# Fitting a nanobody to a Sel1 repeat protein

The target is a Sel1 repeat family protein from Betaproteobacteria, possibly a single domain of it. The site spans several helices and an adjoining loop, mixing tyrosines and other hydrophobic side chains with polar and charged ones.

Target sequence: MDELENLATNGNIGAEYCLAVAYHEGKSVSRDRAEAVKWYLRAGQKGHLEAQYWLCIIYREGIGVESNALESLYWCRRAAKKKHPKALYALGQWYYGGYDRNMHTDYLSAYVWFSRAVIAGEVGAQDMIDLLEEQMTDLQVLEAKKIMERNLP

Starting nanobody: QVQLQESGGGLVQAGGSLRLSCAASRSIDSIEAMNWYRQPPGMQRELVATIFNNGNINYADSVKGRFTISRDRARNTVYLQMNSLKPEDTGVYYCNAVRFVGPGGRLAQYWGQGTQVTVSS

No binding experiment backs what follows: structures and outcomes are all predictions. Residues are numbered sequentially along each chain, without an antibody numbering scheme. Each mutant is compared with the parent sequence, the best design up to that point.

## CDR2 and the surface around target Y96

The first mutant pairs N56Y with R106Y. N56, in CDR2, hydrogen-bonds to target H104 and T105, while R106, in CDR3, only grazes target Y89. The mutant ranks far lower and has no reliable pose. Tyrosine may be too bulky for the polar niche of N56, but either mutation could be responsible.

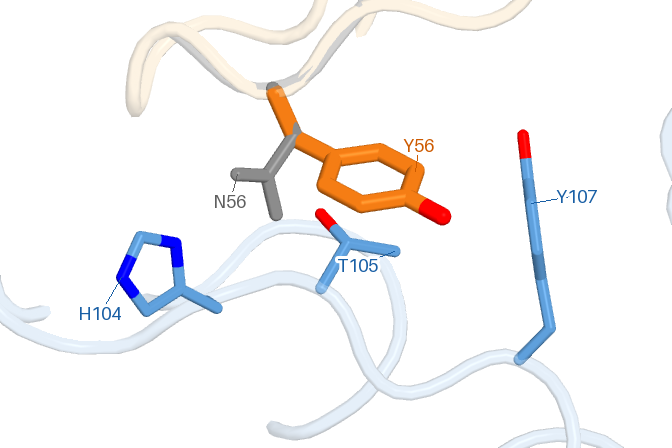
N56Y laid onto the parent's pose near target H104, T105 and Y107, with the old side chain gray, the new one orange and target residues blue. Only one of the repeated predictions is pictured each time, with dashes for its possible hydrogen bonds; the text follows the consensus of the predictions, so the two can differ.

F52H changes a CDR2 ring that rests against target Y96, T105 and Y107. It ranks higher and becomes the parent sequence. Histidine keeps those contacts and adds a hydrogen bond to target Y107, so a polar ring probably suits these hydroxyl-bearing neighbours better.

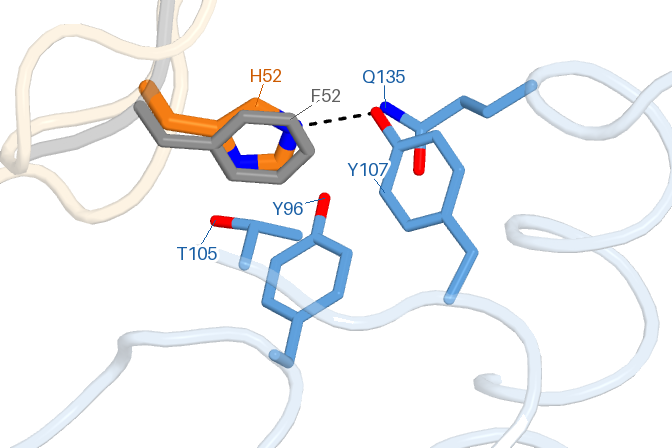
F52H among target Y96, T105, Y107 and Q135.

A33S comes with F100N. A33, in CDR1, lightly brushes target Y96, and F100, in CDR3, lies against target Q93, Y96 and M128. Together the mutations are expected to hurt badly, and no dependable pose emerges. Losing a large hydrophobic ring is a plausible cause, though the serine may contribute.

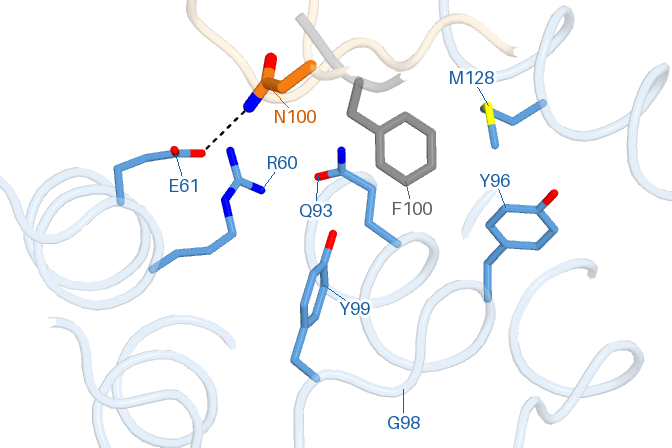
F100N with nearby target residues, including Q93, Y96, Y99 and M128.

## CDR3 along the helices

G105F and Q109R both alter CDR3. G105 hydrogen-bonds through its backbone to target Y89 and Q93, while Q109 hardly reaches target L131. This mutant ranks higher, and both mutations are carried forward. F105 retains the backbone bonds and sets its ring against target I57 and E61, while R109 forms a salt bridge with target E134. The added packing, the charge pair or both could explain the gain.

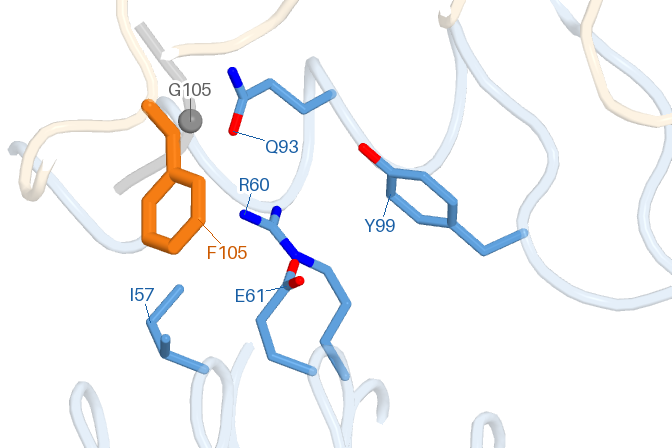
G105F near target I57, R60, E61 and Q93.

L107F replaces a leucine nestled against target D127, M128 and L131. The result ranks far lower. Phenylalanine touches the same residues, so the contacts do not explain the drop.

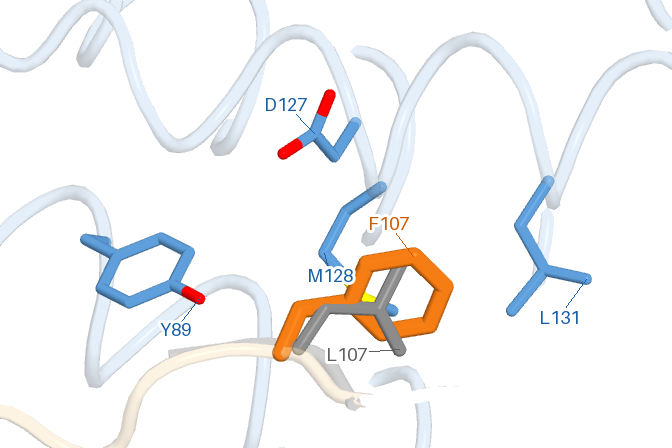
L107F beside target D127, M128 and L131.

F100M swaps the ring lying on target Q93, Y96 and M128 for a flexible chain. It is expected to hurt considerably. Methionine reaches the same partners, which suggests that hydrophobic contact alone is insufficient and that a flat, rigid ring matters.

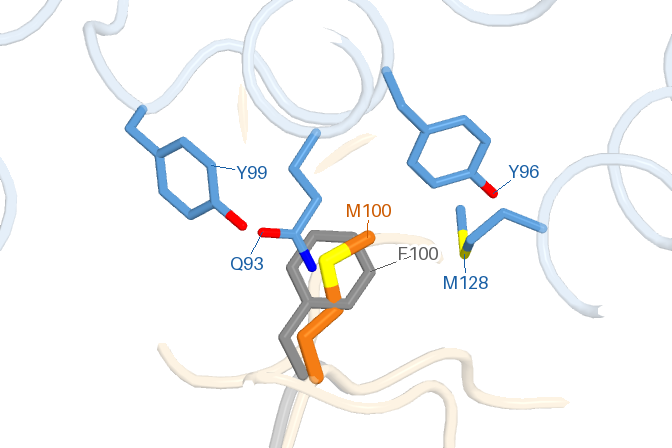
F100M among target Q93, Y96, Y99 and M128.

L107I puts an isomer in place of the leucine touching target D127, M128 and L131. It ranks lower. The partners are again unchanged, although branching closer to the backbone may make for a poorer fit.

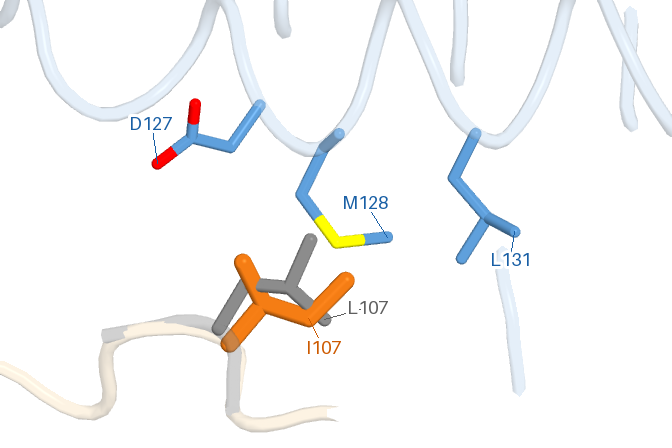
L107I next to target D127, M128 and L131.

## The target's glycine loop and the CDR3 tip

E32N is paired with G104D. E32, in CDR1, leans on target Y99, and G104 makes only glancing contact with target Y89. The pair is expected to help and joins the parent sequence. N32 hydrogen-bonds to the backbone of target G98, and D104 forms a salt bridge with target K86. The binder's N53 also settles against the loop, gaining a backbone bond to target G97. Either the closer loop fit or the complementary charge may account for the improvement.

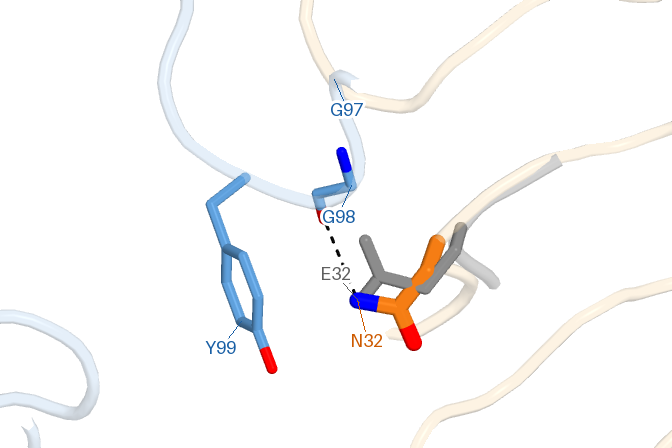
E32N alongside target G97, G98 and Y99.

N53H changes the residue that shares that backbone bond with target G97 and touches target G98 and Y99. The ranking is about level, so the parent sequence stays. Histidine preserves these contacts, probably because they depend little on the side chain's identity.

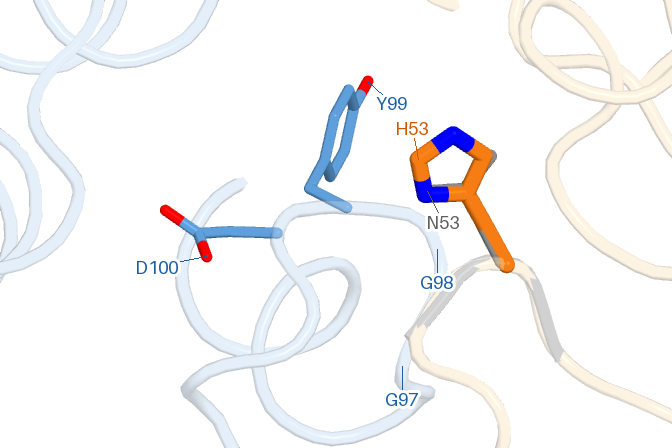
N53H by target G97, G98, Y99 and D100.

## The hydrophobic side chains of CDR3

F100W and F105Y exchange rings for other rings. F100 now contacts target Q93, Y96, Y99 and M128, while F105 rests on target I57 and E61. The mutant ranks about the same and is not kept. Both new rings retain the old partners, and W100 also reaches target G98. These positions appear to tolerate larger aromatics.

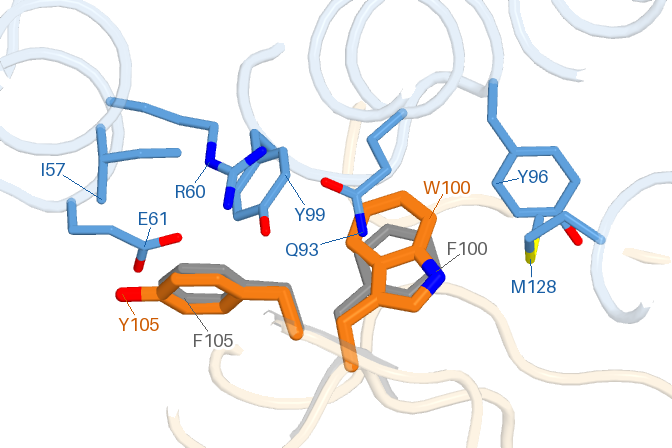
F105Y and F100W with target residues including I57, E61, Y96 and M128.

F105I and L107K replace the ring on target I57 and E61 and the leucine on target D127, M128 and L131. This combination ranks much lower. The pose shifts, I105 touches target Y89 but loses its backbone bonds, and K107 finds no stable partner. A charged lysine may suit the largely hydrophobic patch poorly, though its effect cannot be separated from the lost ring.

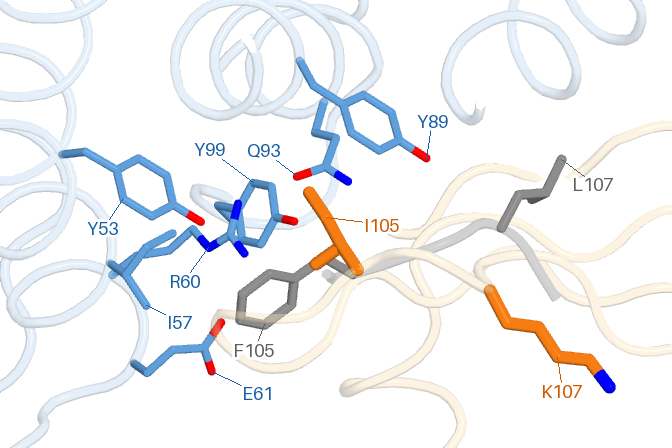
F105I and L107K, with target residues including I57, E61, Y89 and Q93.

V98T accompanies F105V. V98 sits against target L131, while F105 meets target I57 and E61 with its ring and target Y89 and Q93 with its backbone. The mutations are expected to hurt a great deal. T98 only skims target Y96 and L131, and V105 keeps just the backbone bond to target Y89. Reduced packing at either position could be to blame.

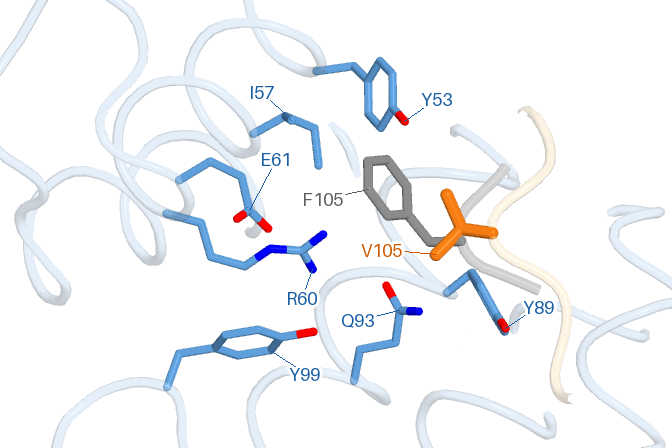
F105V with target I57, E61, Y89 and Q93 among the residues shown.

D104F and F105I change the salt-bridge partner of target K86 and the neighbouring ring on target I57 and E61. The mutant falls far below the parent sequence. F104 makes no lasting contact, although I105 keeps the backbone bonds and touches target I57, R60 and Q93. A ring at 104 apparently cannot make up for what is removed.

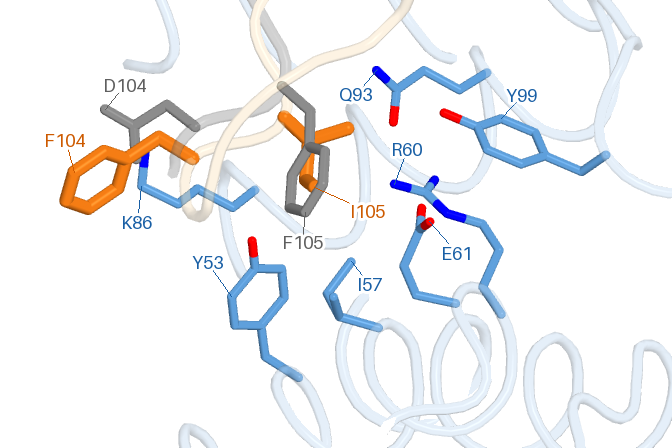
F105I and D104F, shown with target I57, R60, K86 and Q93.

N32Y and F100L replace the asparagine bonded to target G98 and the ring among target Q93, Y96, Y99 and M128. They rank lower. Y32 bonds to the backbone of target Q93 and spreads over target Y96, G97 and Y99, but L100 reaches only target Q93, and the binder's N53 loses its backbone bond. The tyrosine may partly compensate for the missing ring.

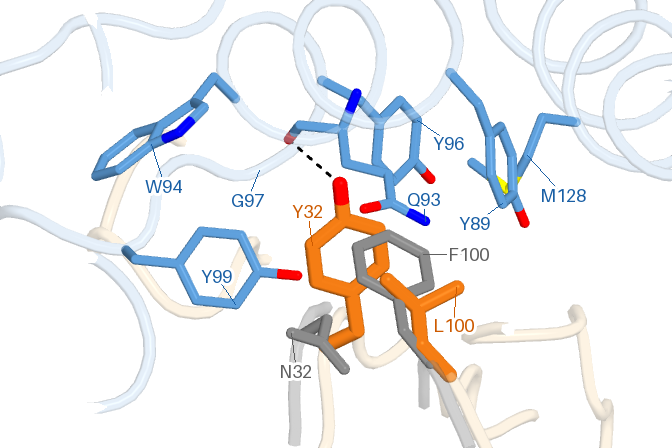
N32Y and F100L near target Q93, Y96, G97 and Y99.

F105L and R109S alter the ring on target I57 and E61 and the arginine paired with target E134. The ranking is far lower. L105 keeps only its backbone bonds, and S109 has no consistent contact. The lost packing and the lost salt bridge are both plausible causes.

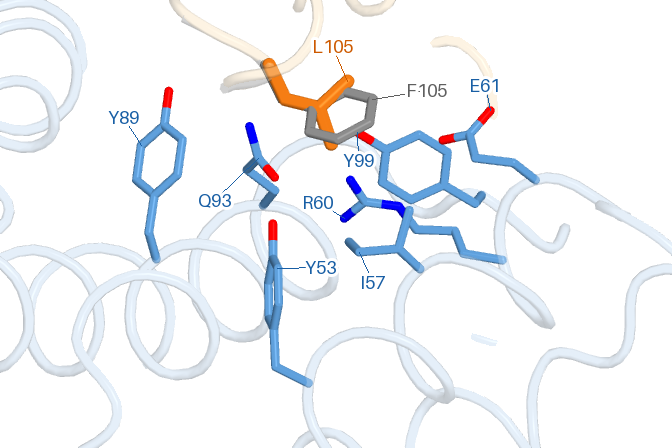
F105L in the vicinity of target I57, E61, Y89 and Q93.

## Around target Y96 and the adjoining loop

N53G is combined with F100W. N53 lies along target G97, G98 and Y99, and F100 touches target Q93, Y96, Y99 and M128. The effect is roughly neutral, leaving the parent sequence in place. G53 gives up its packing but holds the backbone bond, while W100 adds contact with target G98. The side chain at 53 seems dispensable, at least alongside tryptophan.

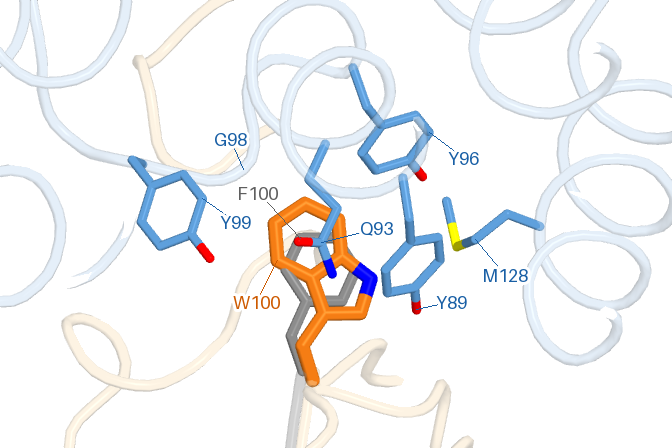
F100W amid target Q93, Y96, G98, Y99 and M128.

A33M lengthens a small side chain that sits against target Y96. It is expected to hurt severely. M33 still touches that tyrosine, but the binder's N32 and N35 lose their hydrogen bonds to target G98 and Q135, respectively. The extra bulk probably pushes these neighbours out of position.

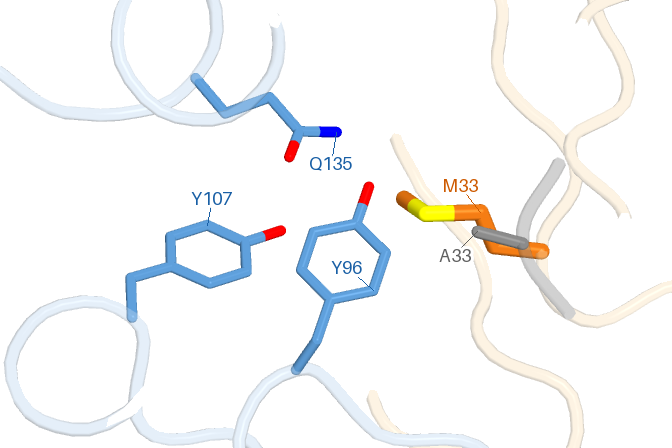
A33M with target Y96, Y107 and Q135.

## What this target wants

The best design carries E32N, F52H, G104D, G105F and Q109R. It ranks far higher than the starting nanobody, and its interface is predicted with confidence.

Final sequence: QVQLQESGGGLVQAGGSLRLSCAASRSIDSINAMNWYRQPPGMQRELVATIHNNGNINYADSVKGRFTISRDRARNTVYLQMNSLKPEDTGVYYCNAVRFVGPDFRLARYWGQGTQVTVSS

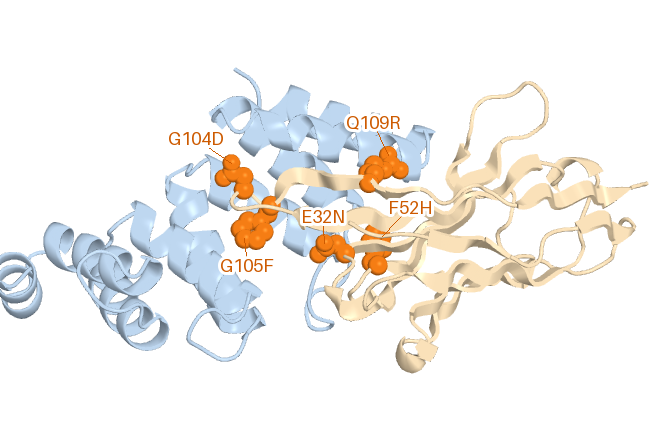
The whole final complex, with the target pale blue, the binder pale orange and side chains that differ from the start as orange spheres.

The predictions favor a hydrophobic CDR3 with particular shapes: an aromatic at 100 against target Y96 and M128, and leucine at 107 against target M128 and L131. They also favor an aromatic at 105 reaching target I57 and E61, although that position is only ever changed alongside another.

Around this core, the favored residues are polar. Histidine at 52 combines packing with a hydrogen bond to target Y107. Paired mutations support asparagine at 32 for the backbone of target G98, aspartate at 104 facing target K86, and arginine at 109 facing target E134. Position 53 looks permissive, probably because it bonds through its backbone.

The predictions argue against non-aromatic replacements at 100 or 105, substitutes for leucine at 107, and bulk in place of alanine at 33. With less certainty, they favor leaving the binder's N56, V98 and R106 alone. At 100 and 107 especially, touching the same target residues is no guarantee of the same predicted binding.